The target was a STAS/SEC14 domain-containing protein from Thermodesulfobacteriota, possibly a single domain of the full protein. Its site combined helices and loops, offering aromatic and methionine side chains, accessible backbone groups and a few charges.

Target sequence: MGATVRQESSGILVVNISGGLLKEEMDGIQAAAMKRFGPQENARVLVVIESDFRGWVGDEAWNDMSFFIEHGDKIAKIAIVGDPKWETRMLMFAGAGFRRAPVKYFASGRLNEAYAWLG

Starting minibinder, 94 residues: EEEEEEEEEEEEEEEEAYRSLFNAMMKLIEGIRKIRRLRKEGKKVSKKEKKRLRKDYKEMLKKRKKLAEVNGNVSFVDAWVNFLKRLLKEVLSQ

In silico complex, binder last:
């Protein structure tokens, strides 16, 4: 499994992404996240890109990201932590600049800064 | 050693292609937001501004094509490109 989600005691939703990411895995993570925060527009999300991450798997499955766009308004902030080589693709994937929530990328060694930024 | 160097060059070329596309997408998004802001303020959108937006869209498509040439599997990218295409059509229709 290349994606997991858990909620920390702080309320921050932590998503870990590893290996090859399947659309079905991402859909499952988004569904699980929605159940934890409901319709309130205050979710703080930390996405951790593991060192073995190698990209998105399945070309045509990713053509439908409509719910990712539609439900993005429930998120207040997204912090992404990972290898700098993935920064642009992850910002693009997350809809940085387009979605209402700020999205910020931190290098792997700056996890504490990501937490601080999320608040 | 030569194989490692070739891999680094390929990864760098791929990242540059992604960065170029991302920048082109952001420019298009900024232009769309500008037009929406002008209309909310009751201001007219000039033919020149619409032409610029169409140019930005074509540039984004050019960068998308370049990305496909260096990396064949960019599936999530087309979802965003198609979304921006629809948003552009909506903005230009008025």

The binder met this site with its first and third helices. Each variant was made from, and compared with, the best design so far, called the reference. All structures and binding effects described here were computed, and none was measured.

## Variant 1

The predicted effect of R19L, S75F and A79G was positive, and this variant became the reference. L19 rested against target T88, which arginine had only grazed. F75 gave up serine's hydrogen bonds to the backbone of target G58 and D59 and lay against both residues, while G79 traded packing with target N63 and M65 for a backbone hydrogen bond to N63. Added nonpolar contact may have helped, but no single replacement could be credited.

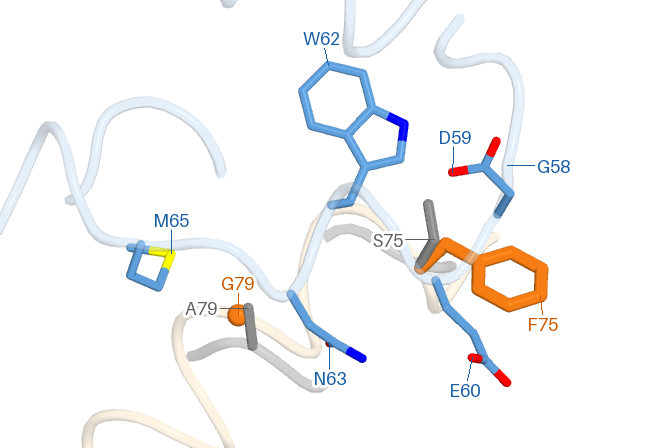
S75F and A79G are shown with old side chains in gray, new ones in orange, and target residues, including G58, D59 and N63, in blue. Each close-up shows one of several predicted models, with close polar atoms joined by dashes; the text follows the consensus of the predictions, so the two can differ.

## Variant 2

With F75M and W80I, the binder came out behind in the prediction. W80 had touched target M65, F68, G95 and F98 and hydrogen-bonded to the backbone of M92 and F93. Isoleucine, smaller and lacking a side-chain donor, reached only M92 and F98. M75 exchanged target D59 for W62.

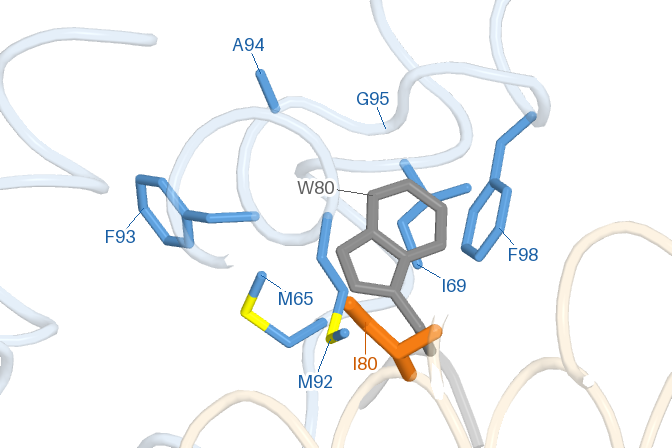
W80I beside target M65, M92, F93 and F98.

## Variant 3

E15F, L21K and R33L were predicted to be severely damaging. In the reference, E15 hydrogen-bonded to target T88, L21 lay against M92, and R33 bonded to the backbone of target G97 and F98. Each replacement removed the chemistry behind those contacts, but the variant could not be placed reliably on the target, so its own contacts were unknown.

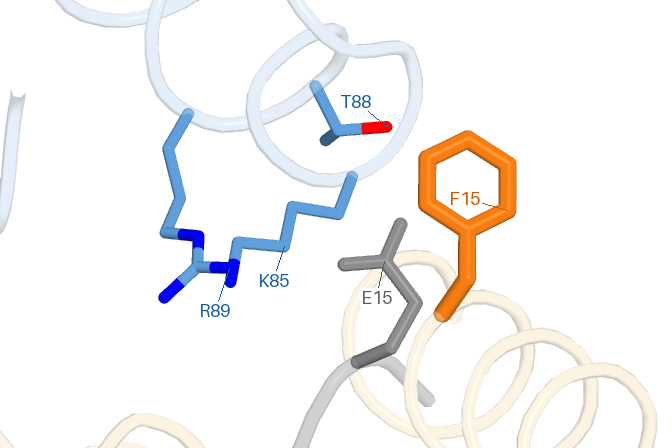
E15F near target K85, T88 and R89.

## Variant 4

E15V with F22L was expected to hurt greatly. V15 could not keep the hydrogen bond to target T88. L22 only brushed target M92, where phenylalanine had covered both L91 and M92. The shorter side chains probably left the first helix less well seated.

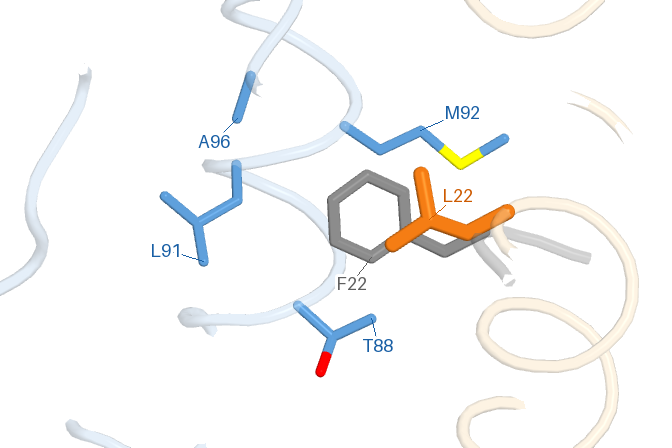
F22L facing target L91, M92 and A96.

## Variant 5

F76E and R86F had a negative predicted effect. F76 had sat among target W56, R89 and F93, and glutamate retained only W56, suggesting that a carboxylate suited this largely aromatic patch poorly. Binder position 86 lost only a marginal contact with target I69.

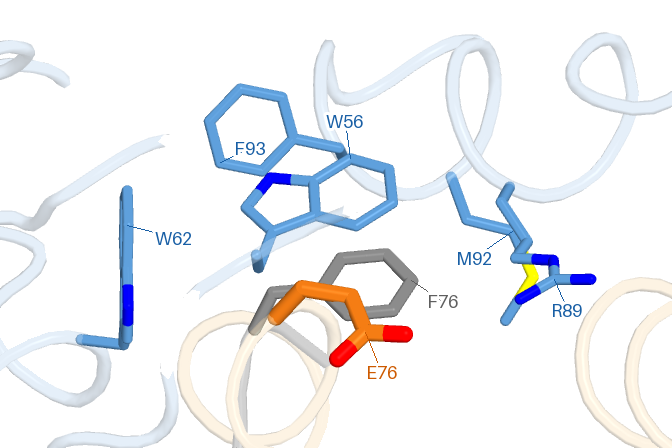
F76E among target W56, R89 and F93.

## Variant 6

N71D, F76M and W80V were predicted to be tolerated, with no clear change, and the reference stayed. M76 kept phenylalanine's partners, and D71 grazed target R89. V80 lost tryptophan's hydrogen bonds and most of its packing. New contacts appeared elsewhere, including binder L87 with target F98, but did not clearly explain why the loss cost so little.

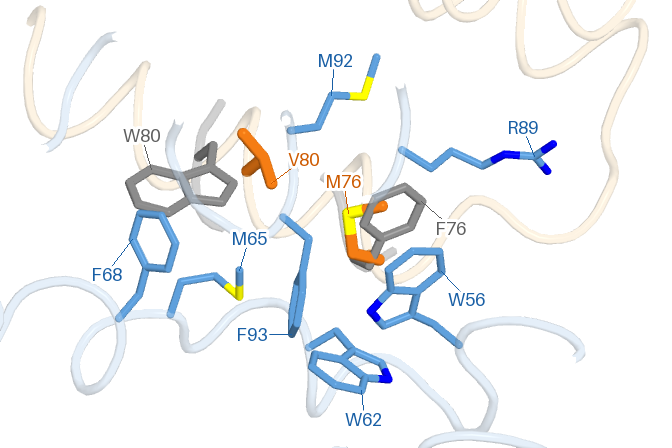
W80V and F76M with target W56, M65, M92 and F93.

## Variant 7

The pair M25Q and F76I came out ahead in the prediction and was carried forward. Q25 touched target F98 as methionine had. I76 remained a nonpolar partner for target W56 and R89 but let go of F93, while binder F75 gained target W62. These modest shifts offered no obvious cause for the gain.

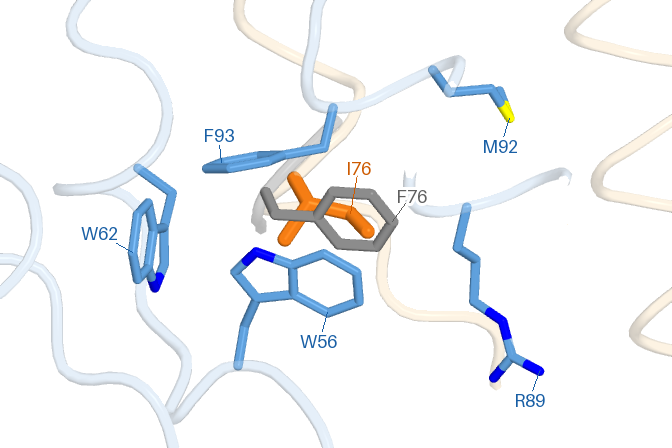
F76I beside target W56, R89 and F93.

## Variant 8

For L21I and F75L, the predicted effect was negative. Isoleucine, branched closer to the backbone than leucine, nearly lost target M92. L75 still lay along target G58, D59 and W62, exchanging E60 for V57, and binder W80 lost its bond to the target F93 backbone. Either change of shape could have loosened the fit.

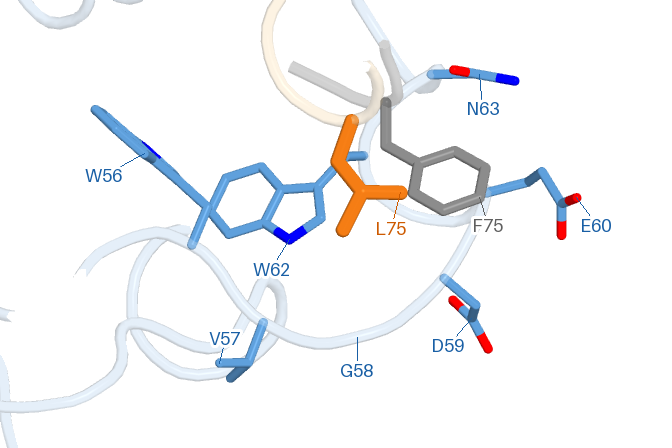
F75L along target V57, G58, D59, E60 and W62.

## Variant 9

R33N and W80N left the binder far behind in the prediction. N33 no longer reached the backbone of target G97 and F98. N80 kept a hydrogen bond to the target M92 backbone and contact with F98, but lost M65, F68, F93 and G95. Asparagine could donate hydrogen bonds, yet apparently lacked the reach of either original residue.

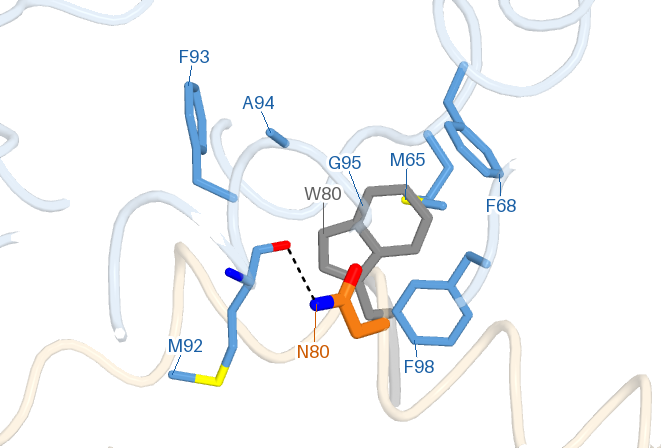
W80N with target M65, F68, M92 and F98.

## Variant 10

Together, Q25L, F75R and W80F had a strongly negative predicted effect. F80 preserved much of tryptophan's packing but had no ring NH to offer the target backbone. R75 retained only target W62, losing G58 through E60, and L25 moved from target F98 to M92. The damage may have been shared among these changes.

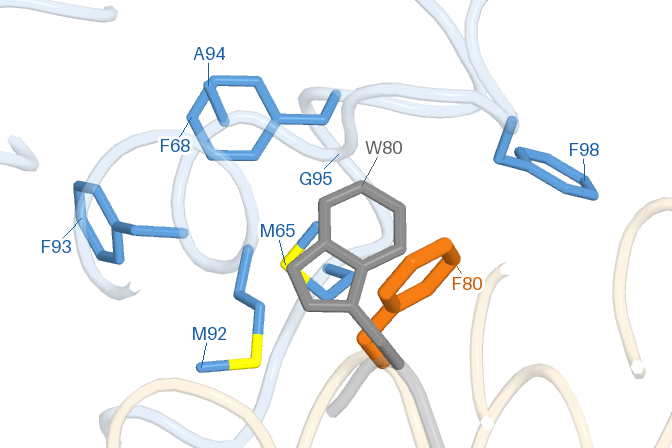
W80F among target M65, M92, G95 and F98.

## Variant 11

F22Y and F83W were predicted to be advantageous, and both entered the reference. Y22 kept the ring contacts with target L91, M92 and A96, reached F98, and added a hydrogen bond to the A96 backbone, presumably through its hydroxyl. W83 placed a larger ring against the same target residues, F68 and F98. Either addition could have contributed.

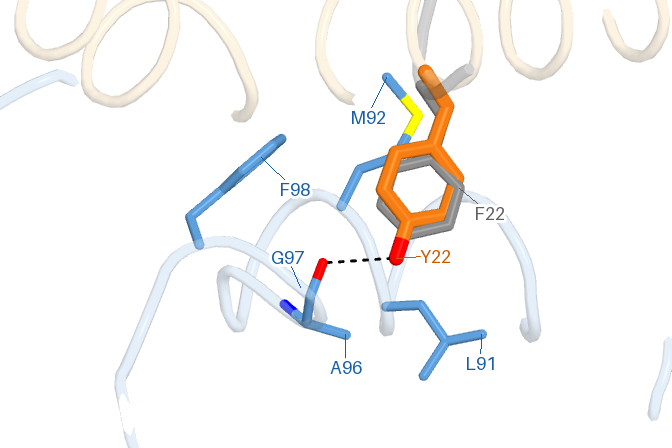
F22Y beside target L91, M92, A96 and F98.

## Variant 12

I76M with W80I was expected to hurt substantially. Although M76 gained target F93, I80 held only target M65 and made none of tryptophan's hydrogen bonds. Position 80 was the likelier cause, though valine there had been tolerated alongside M76 in an earlier background.

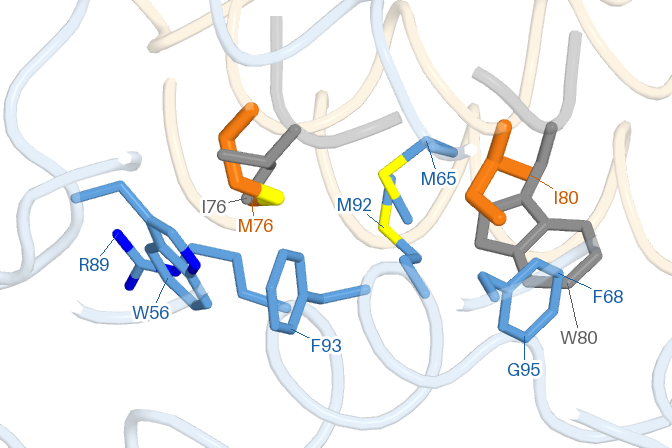
W80I and I76M with target W56, M65, F68 and F93.

## Variant 13

The variant carrying L19F and Y22F came out behind in the prediction. F19 still touched target T88, whereas F22 lost the target A96 backbone bond and the packing with A96 and F98. This supported a role for the tyrosine hydroxyl, although a cost from the bulkier F19 could not be excluded.

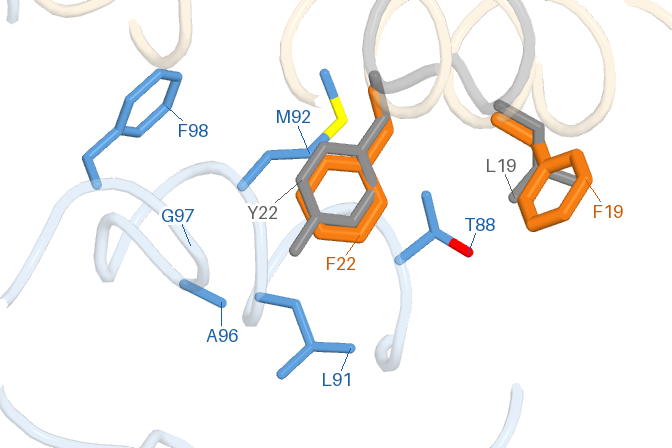
Y22F and L19F near target T88, A96 and F98.

## Variant 14

A large negative effect was predicted for E15N and Y18N. N15 lost the hydrogen bond to target T88, and N18 still met target R89 and M92 but without a broad aromatic face. Binder Y22 also lost its bond to target A96, suggesting a disturbance further along the helix.

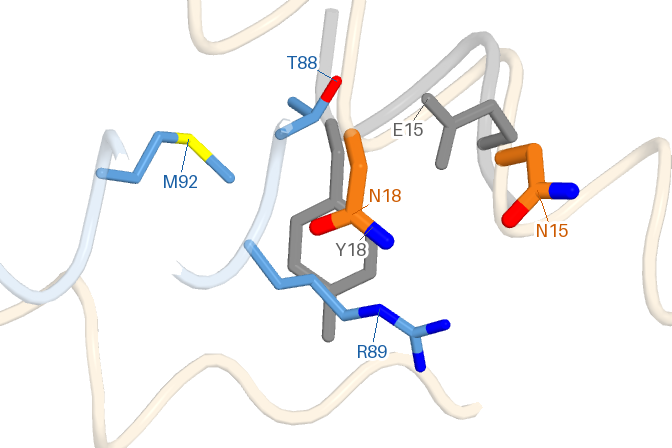
Y18N and E15N facing target T88, R89 and M92.

## Variant 15

Q25R, R33V and G79S were predicted to be highly damaging. R25 formed hydrogen bonds to the backbone of target M92 and A96, and S79 settled against target N63 and M65. However, V33 lost the bonds to target G97 and F98, and binder Y22 lost its bond to A96. The new contacts apparently did not make up for the old ones.

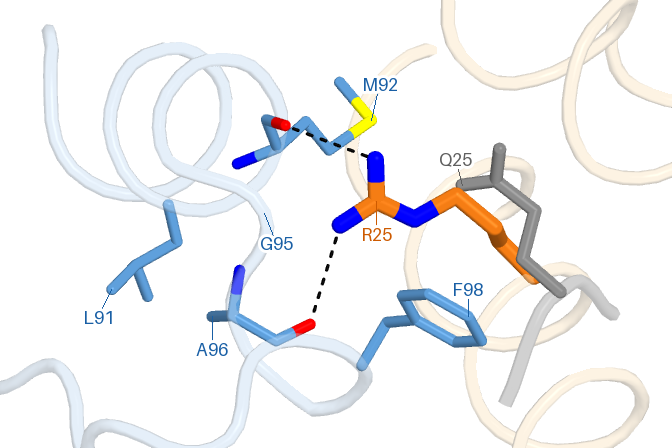
Q25R beside target M92, A96 and F98.

## Variant 16

E14R, Y18F and Y22R came out about level in the prediction and were not retained. R14 replaced a salt bridge to target R89 with a nearby like charge, but binder E11 and E15 formed bridges to R89, perhaps compensating. F18 kept tyrosine's partners. R22 lost some packing yet preserved contact with target M92 and the A96 backbone bond, which may explain its tolerance.

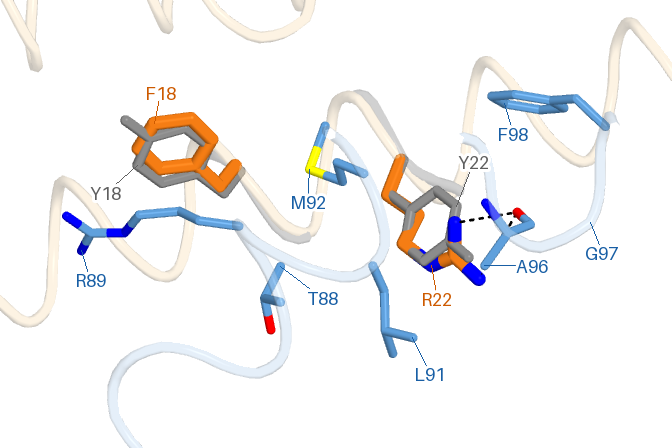
Y22R and Y18F with target R89, M92 and A96.

## Variant 17

With Y22S and V77A, the predicted effect was strongly negative. Serine had a hydroxyl but seemingly too little reach, as it lost the target A96 bond and scarcely met M92. A77 still touched target M92, though with a smaller side chain, and binder W83 lost target F68.

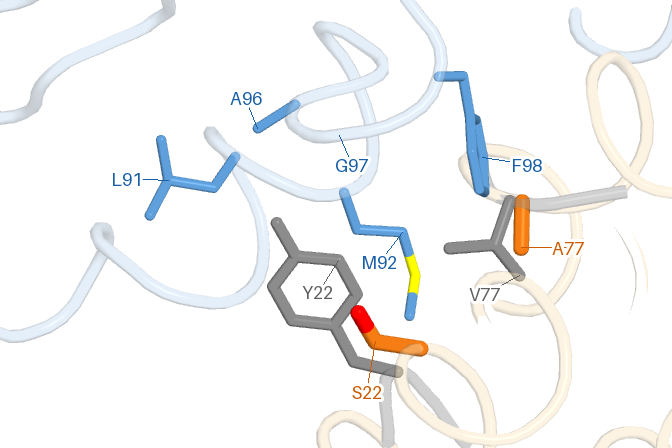
Y22S and V77A near target L91, M92 and A96.

## Variant 18

E14R and E15D were predicted to be tolerated without clear gain, leaving the reference unchanged. R14 again brought a positive charge near target R89. D15 traded the hydrogen bond to target T88 for a salt bridge with R89, and binder E11 also paired with R89, so neighbouring acids plausibly offset the reversal.

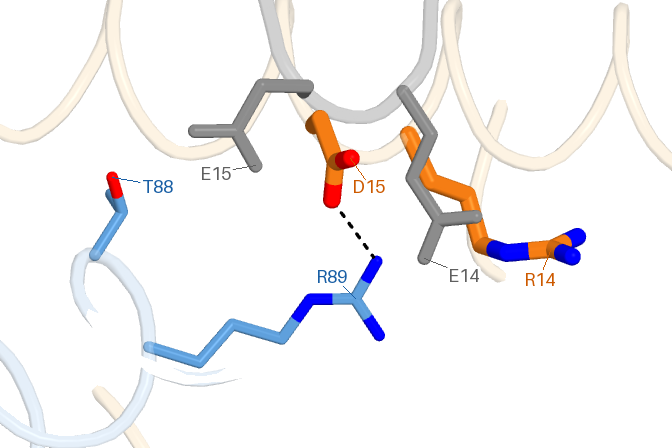
E15D and E14R beside target T88 and R89.

## The final design

Variant 11 was the best overall and came out far ahead of the start in the prediction. It carried R19L, F22Y, M25Q, S75F, F76I, A79G and F83W.

Final sequence: EEEEEEEEEEEEEEEEAYLSLYNAQMKLIEGIRKIRRLRKEGKKVSKKEKKRLRKDYKEMLKKRKKLAEVNGNVFIVDGWVNWLKRLLKEVLSQ

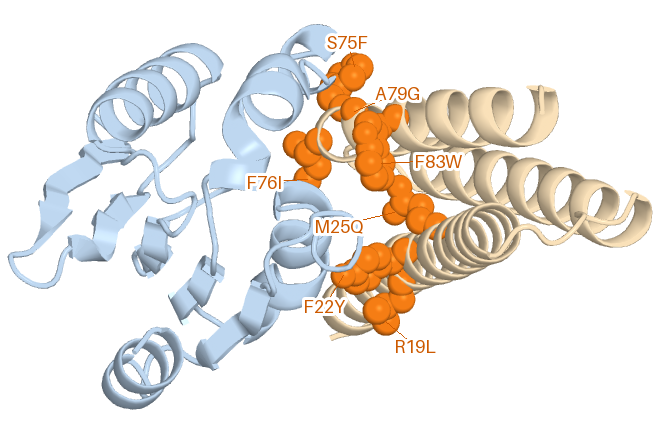
The whole final complex, with the target in pale blue, the binder in pale orange and side chains that differ from the start as orange spheres.

The predictions favored broad nonpolar coverage of target M92 and F98, combined with hydrogen bonds to the nearby target backbone. On the binder's first helix, this meant an aromatic ring at 18, leucine at 21, a long hydrogen-bond donor such as tyrosine at 22, and arginine at 33, with an acid at 15 facing target T88 and R89. On the third helix, they favored phenylalanine at 75, a nonpolar residue at 76, tryptophan at 80 and a large aromatic at 83.

Designs generally fared worse in the predictions when they shortened binder residues 22, 33 or 80, removed the acid at 15, gave up the ring at 75 or put a charge at 76. Valine at 80 was a tolerated exception in one background. Because replacements always came in groups, each of these preferences remained an inference.